# Fitting a minibinder to a DUF2188 domain from Cupriavidus

A helix with little exposed hydrocarbon is an awkward thing to recognize. On this DUF2188 domain-containing protein from Cupriavidus, the site was a helix whose small nonpolar patch lay among polar and charged groups, with strands alongside. A binder had to cover the patch without stranding those groups away from water.

Target sequence: MASKNIHVVPTYNGWAVQLEGGSGNEQRFTCQQHAIATGTEKAKRAKVELLIHGRDGQIHERNSFGQDTPDVQG

Starting minibinder, 92 residues: SNEDEDGNFSPADLRAIARMLSILKQIARIPNDDDIREFVREMGDSPADRRALMNIIREIRRRKGRLRVSQLSASQRRAVKRAYRKVVAAAN

This is the structural model for those sequences.
């Protein structure tokens, strides 16, 4: 199965870290920041992106870990 | 076998601390102080650890995100390392 991006999404009583398009296991958190921290670590290990949703369901932030950063392109 | 308590940290420890510091920089951008206090409560095992984490977040905000591992005290680095272990456990 190909690697999928990771999402931090609001849930009924908190937040969740889940795979994009997946209906499988999700990790639930009461604190958005804990979900972001956990999702960041997972995305970095898998070399995929982390998409952070706001309470409105919209993606507010997108963090890339899947490729070399062009810090020296200046 | 164990890290030196006199502030000597292994290269792996320093990488872990730097990773957690990057996460704390993301968290510091969130403007709601109640959300930050809740996060710190979850990440700190003791009042001392929670104080260290909160002080780091405040310093990140004061410095506009310009805070390096070398600028943390040994006790701050230990608190960050313990917090990162919680992140790693949740990510496993």

The structures here were computed, and every change in binding is a prediction rather than a measurement. Each mutant of the binder was compared with the incumbent, the best design up to that point.

## 1. Positions 19 and 88

Arg19 to Met was paired with Val88 to Phe. The arginine formed a salt bridge with target Glu41, close to the like-charged Lys44, while the valine grazed target Glu41 and Arg45. The mutant ranked far worse and could not be placed reliably. Losing the bridge or crowding the charged surface could have been responsible.

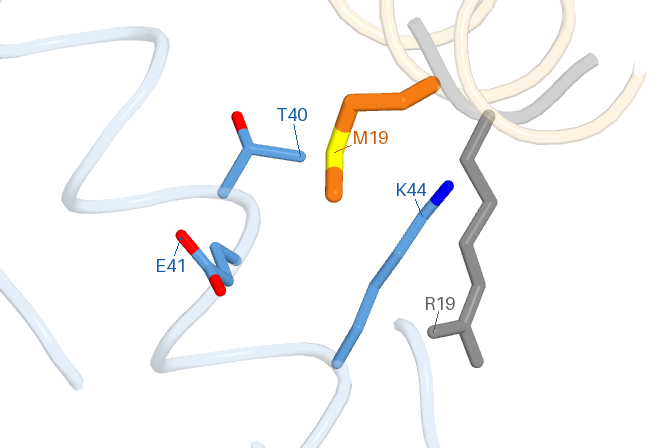
Arg19 to Met near target Glu41 and Lys44, with the old side chain gray, the new one orange and target residues blue. In every panel, a dashed line is a polar contact in that particular model; the text goes by what most predictions agree on, which may be fewer bonds.

## 2. Positions 27 and 91

Ile27 to Arg came with Ala91 to Tyr. Ile27 rested on target Gln33 and Ile36; Ala91 lay against target Glu41, its backbone hydrogen-bonded to Lys42. These mutations were expected to hurt badly, and no dependable complex emerged. Either larger side chain may have been too bulky.

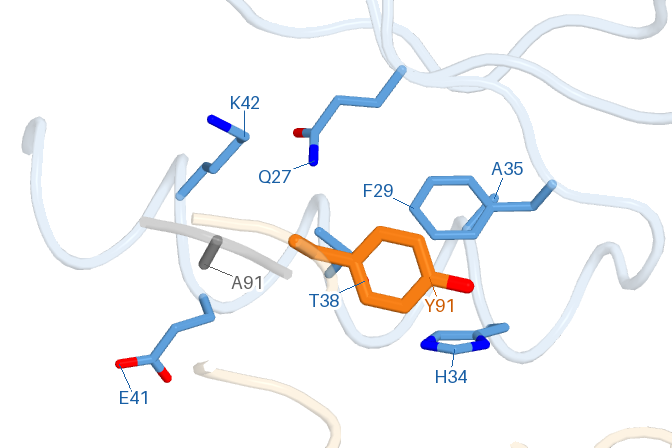
Ala91 to Tyr, overlaid on the earlier pose, near target Thr38, Glu41 and Lys42.

## 3. Positions 19 and 43

Arg19 to Lys altered the partner of target Glu41, and Met43 to Leu a side chain touching target His34. Though conservative, the pair ranked far worse, with an uncertain binding mode. Charge alone may not replace arginine's geometry, or branched leucine may fit less well than methionine.

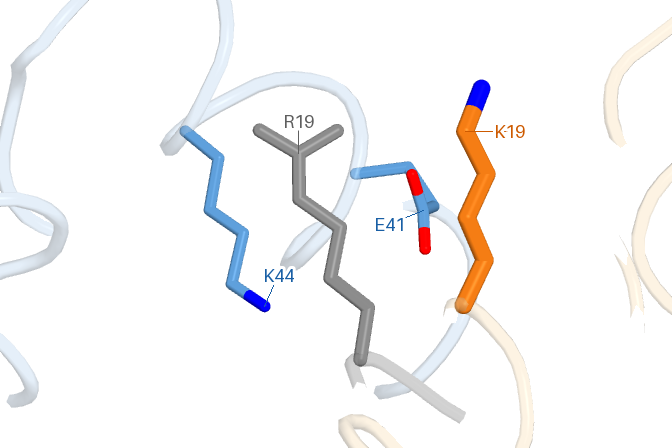
Arg19 to Lys beside target Glu41 and Lys44.

## 4. Positions 35 and 42

Asp35 to Leu accompanied Glu42 to Ile. The aspartate brushed target Gln33, and the glutamate hydrogen-bonded to target Thr30 and His34. The mutant ranked far worse and had no convincing placement. Isoleucine cannot make those side-chain bonds, a plausible cause.

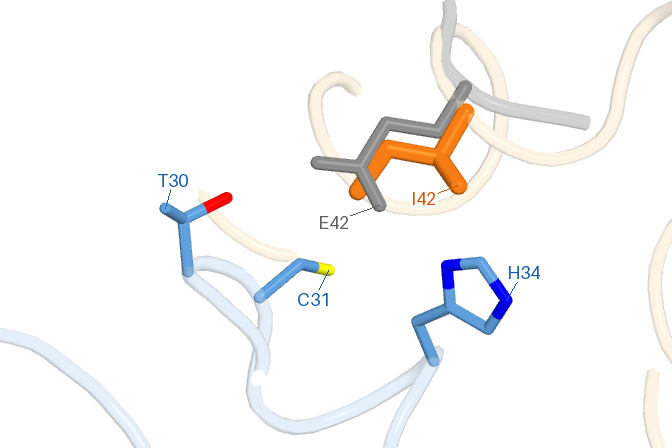
Glu42 to Ile, overlaid on the earlier pose, near target Thr30 and His34.

## 5. Positions 35 and 42

Asp35 to Val and Glu42 to Asp changed the same neighbors of target Gln33, Thr30 and His34. A large loss of binding was predicted, and the pose was unresolved. The shorter acid may have fallen short of its partners, although valine could also have hurt.

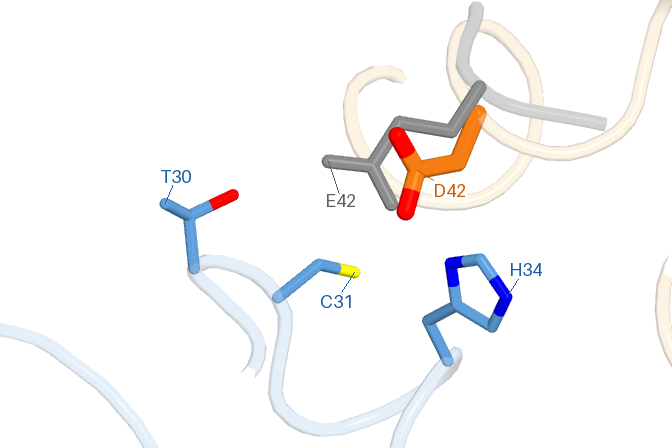
Glu42 to Asp, overlaid on the earlier pose, near target Thr30 and His34.

## 6. Position 26

Gln26 to Asn shortened a first-helix residue that skimmed target Ile36, Thr40, Glu61 and Asn63. It ranked worse, without a trustworthy pose. Asparagine offers less hydrocarbon and favors helices less, and either may have mattered.

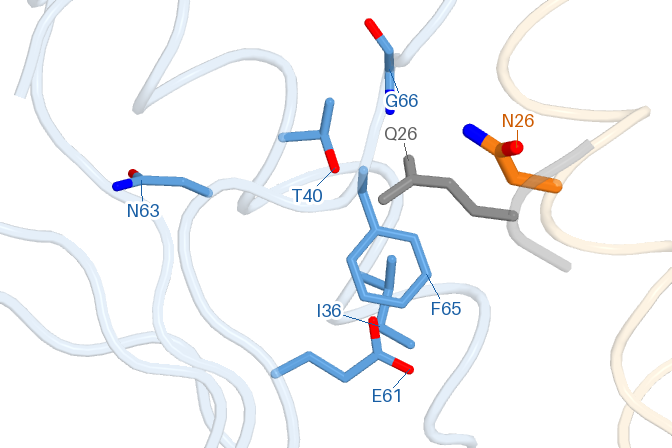
Gln26 to Asn near target Ile36, Thr40, Glu61 and Asn63.

## 7. Positions 87 and 92

Val87 to Leu was combined with Asn92 to Asp. The valine sat on target Ala37 and Glu41, and the terminal asparagine hydrogen-bonded to target Arg45. The mutant ranked far worse, its docking left in doubt. An acid would ordinarily suit arginine, so crowding by leucine seemed the likelier cause.

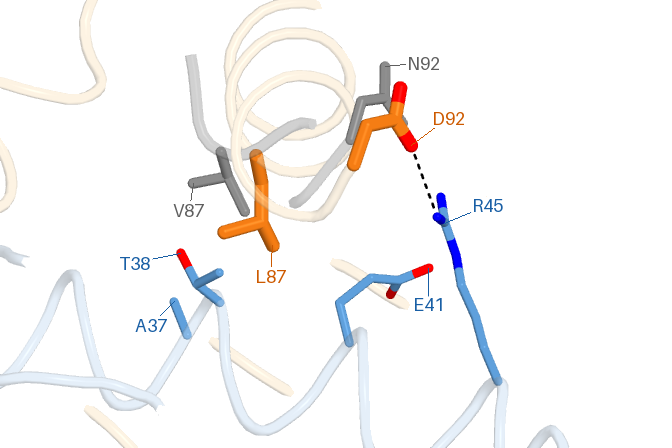
Val87 to Leu and Asn92 to Asp near target Ala37, Glu41 and Arg45.

## 8. Positions 26 and 31

Gln26 to Leu replaced the residue skimming target Ile36, and Pro31 to Asn a loop residue without a lasting contact. The mutant ranked better and became the incumbent. Leu26 packed against target Ile36, Asn31 found no steady partner, and binder Ile30 left target Gln33. Burying hydrocarbon was a plausible benefit, but the loop change may have contributed.

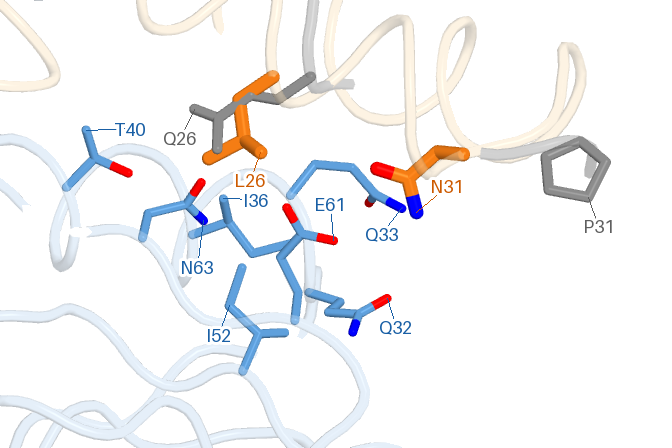
Gln26 to Leu and Pro31 to Asn near target Gln33, Ile36 and Ile52.

## 9. Position 35

Asp35 to Glu lengthened the acid that brushed target Gln33. This was expected to hurt. The glutamate touched Gln33 just as lightly, so the contacts offered no explanation.

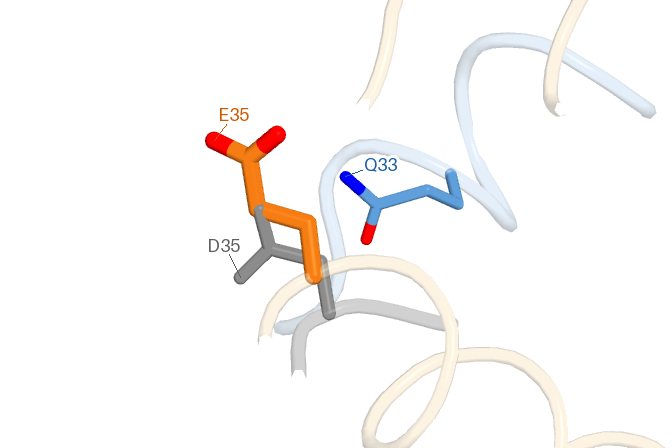
Asp35 to Glu beside target Gln33.

## 10. Positions 42 and 91

Glu42 to Gly came with Ala91 to Gln. In the incumbent, Glu42 hydrogen-bonded to target His34, and Ala91 met target Glu41 and Lys42. The mutant ranked far worse and yielded no credible complex. Glycine removes the bonding group and loosens helices, while glutamine may have overfilled alanine's space.

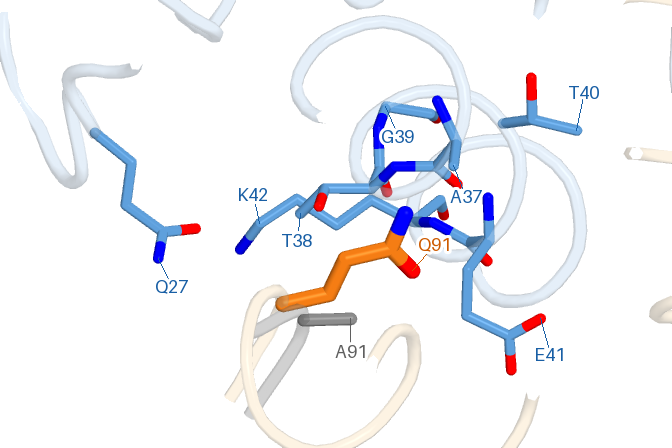
Ala91 to Gln, overlaid on the earlier pose, near target Thr38, Glu41 and Lys42.

## 11. Positions 67 and 68

Leu67 to Tyr and Arg68 to Ala altered a loop where only the arginine touched the target, at its terminal Gly74. The pair ranked worse. Neither replacement held a contact. Binder Asn31 gained a hydrogen bond to target Gln32, but Arg19 and Phe39 lost their packing on target Lys44 and Ala37, respectively, suggesting a small shift of the interface.

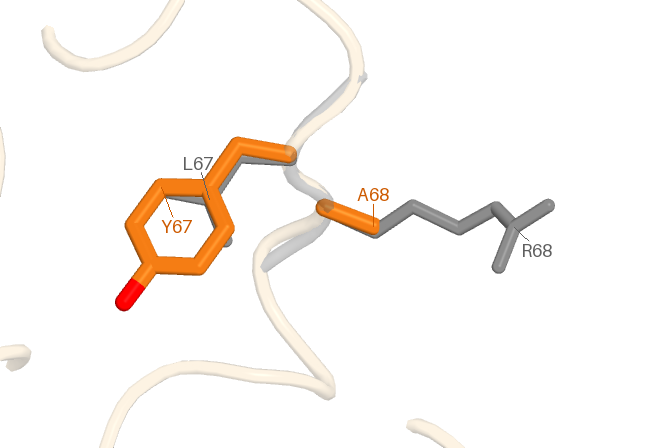
Leu67 to Tyr and Arg68 to Ala, with the old binder overlaid on the new pose and no target residue close enough to draw.

## 12. Positions 26 and 29

Leu26 to Lys was joined by Arg29 to His. The leucine covered target Ile36, and the arginine formed a salt bridge with target Glu61. Together they were expected to hurt severely. Lys26 packed on target Ile36 and Thr40 and hydrogen-bonded to Asn63. Binder Ile30 reached target Glu61, which His29 only grazed. The new contacts apparently could not offset a broken bridge, a partly buried charge, or both.

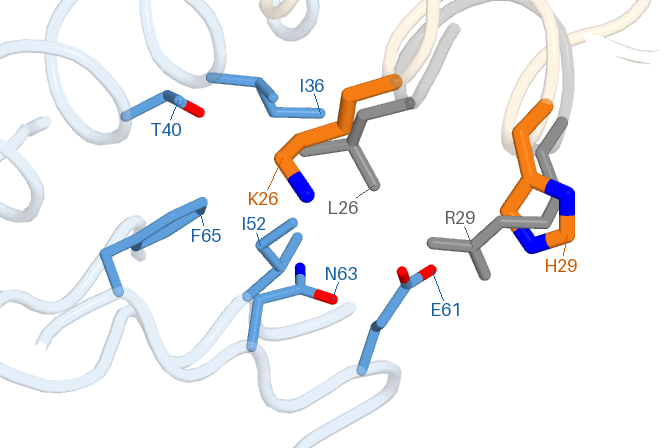
Leu26 to Lys and Arg29 to His near target Ile36, Glu61 and Asn63.

## 13. Position 68

Arg68 to Tyr changed the residue touching target Gly74. The mutant ranked worse. Tyrosine made no steady contact, and binder Arg19 again slipped off target Lys44. As with alanine, the loss hinted that arginine's reach or charge was useful here.

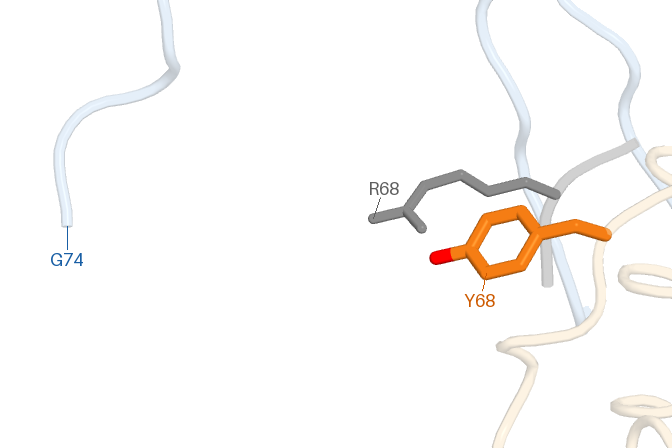
Arg68 to Tyr near target Gly74.

## 14. Position 36

Ile36 to Gln, in the binder's second helix, replaced a residue with no stable target contact. It was expected to help and was carried forward. Gln36 only brushed target Gln33, but binder Ile27 gained packing on target Ile36, Ile30 on target Glu61, and Asp35 a hydrogen bond to the target's Gln32 backbone. Binder Ser22, Phe39 and Ala91 lost links to target Lys44, Ala37 and Lys42, respectively. The benefit probably came indirectly, through reseating of the binder.

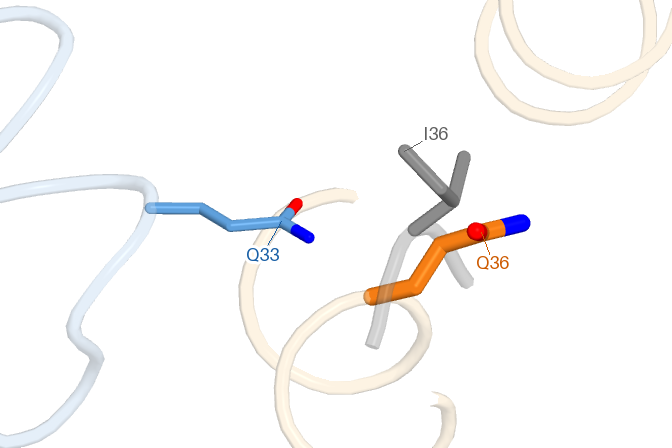
Binder Ile36 to Gln beside target Gln33.

## 15. Position 32

Asn32 to Asp charged a binder loop residue that grazed target Gln33. The mutant ranked about level, so the incumbent stayed. Asp32 had no steady partner. Binder Ala91 regained its backbone bond to target Lys42, while Ile27 left target Ile36 and Asp35 left target Gln32 and Gln33, changes that may have canceled.

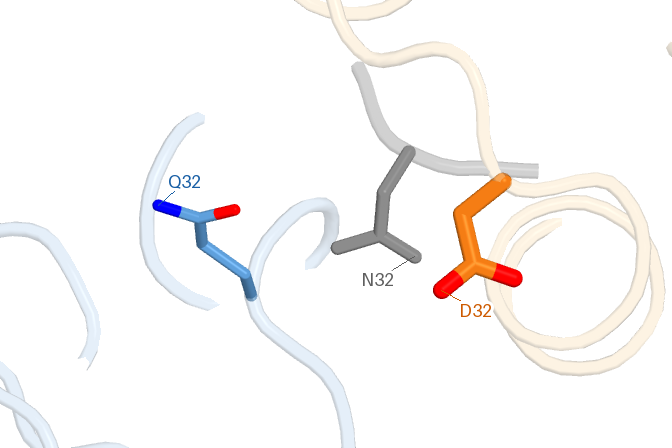
Binder Asn32 to Asp near target Gln32.

## 16. Positions 32 and 40

Asn32 to Asp, beside target Gln33, returned with Val40 to Ile, at a second-helix position lacking steady target contact. This mutant ranked better and took over as incumbent. Asp32 grazed target Gln33, Ile40 stayed off the target, and binder Ala91 recovered its bond to target Lys42. Since Asp32 alone was neutral, Ile40 appeared to matter, by itself or in combination, perhaps by firming the binder's own packing.

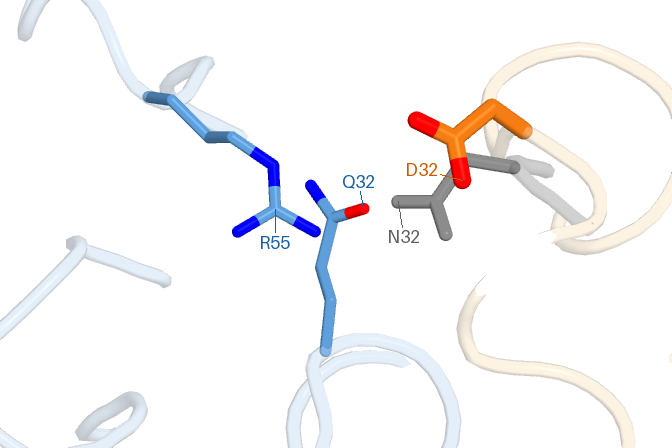
Binder Asn32 to Asp with target Gln32 and Arg55.

## 17. Positions 32 and 87

Asp32 to Glu, at the light contact with target Gln33, accompanied Val87 to Asp, over target Ala37 and Glu41. The mutant ranked far worse and could not be positioned with confidence. A buried carboxylate next to Glu41 was the probable liability.

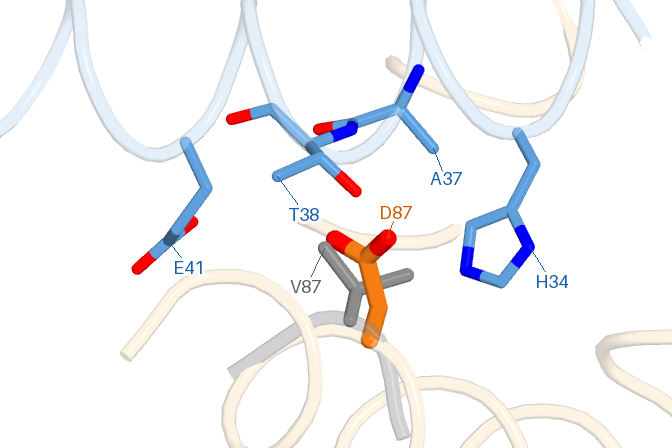
Val87 to Asp, overlaid on the earlier pose, near target Ala37 and Glu41.

## 18. Positions 27 and 39

Ile27 to Lys was paired with Phe39 to Tyr. The isoleucine lay on target Gln33 and Ile36, and the ring on target Cys31, Gln33 and His34. These mutations were expected to hurt greatly, and no reliable arrangement was found. Either may have forced a polar group into a sheltered space.

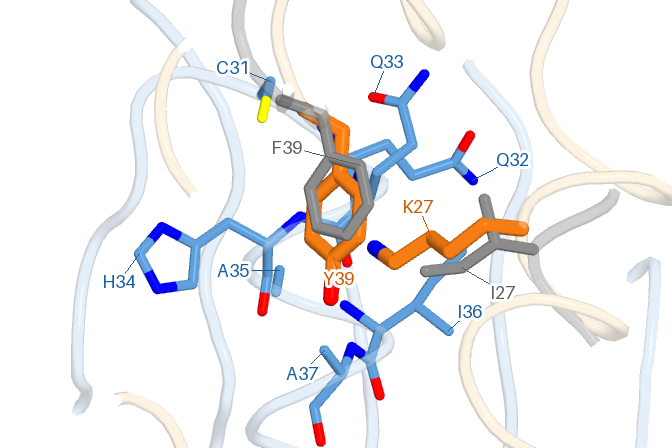
Ile27 to Lys and Phe39 to Tyr, overlaid on the earlier pose, near target Cys31, Gln33, His34 and Ile36.

## 19. Positions 29 and 90

Arg29 to Gly came with Ala90 to Gln. The arginine bridged to target Glu61, while the alanine touched target Thr38 and made a backbone hydrogen bond to Gln27. The mutant ranked worse. Gln90 kept alanine's contacts and Gly29 made none, pointing to the lost bridge or a weakened helix.

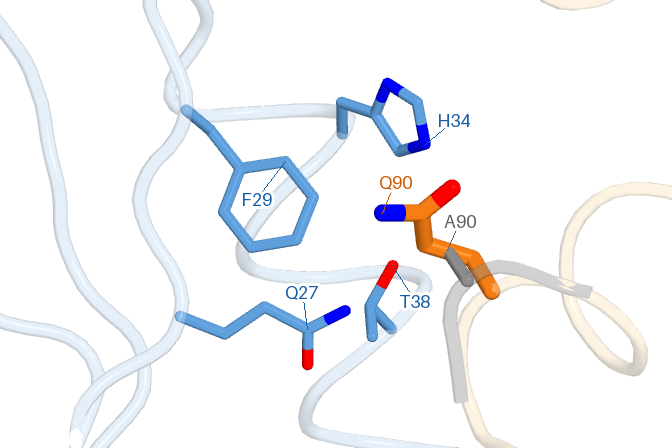
Ala90 to Gln near target Gln27 and Thr38.

## What this target wants

Mutant 16 was the best overall, ranking far better than the start, with a confidently predicted interface. It carried Gln26 to Leu, Pro31 to Asn, Asn32 to Asp, Ile36 to Gln and Val40 to Ile.

Final sequence: SNEDEDGNFSPADLRAIARMLSILKLIARINDDDDQREFIREMGDSPADRRALMNIIREIRRRKGRLRVSQLSASQRRAVKRAYRKVVAAAN

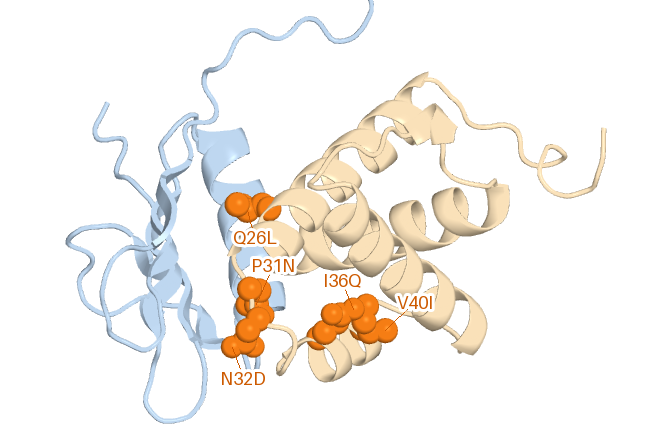
The final complex, with the target pale blue, the binder pale orange and side chains differing from the start as orange spheres.

The predictions favored a nonpolar center, with binder Ile23, Leu26, Ile27 and Ile30 covering target Ile36, Ala37 and Thr40, and Leu26 also reaching Ile52. Binder Phe39 and Met43 sheltered target His34, while compact Val87 and Ala91 fitted against target Glu41.

Around that center, they favored polar groups of suitable reach: binder Arg29 for target Glu61, Glu42 for target Thr30 and His34, Tyr84 for target Glu41, Asn92 for target Arg45, and Asn31 and Asp35 near target Gln32 and Gln33. Arginines at binder positions 19 and 68 also seemed worth keeping, although the final model lacked Arg19's original salt bridge.

They disfavored charge at binder positions 26, 27 and 87, added bulk at 87 and 91, and shorter or nonpolar residues at 42. These warnings rest on paired mutations, so the blame for any single substitution remains an inference.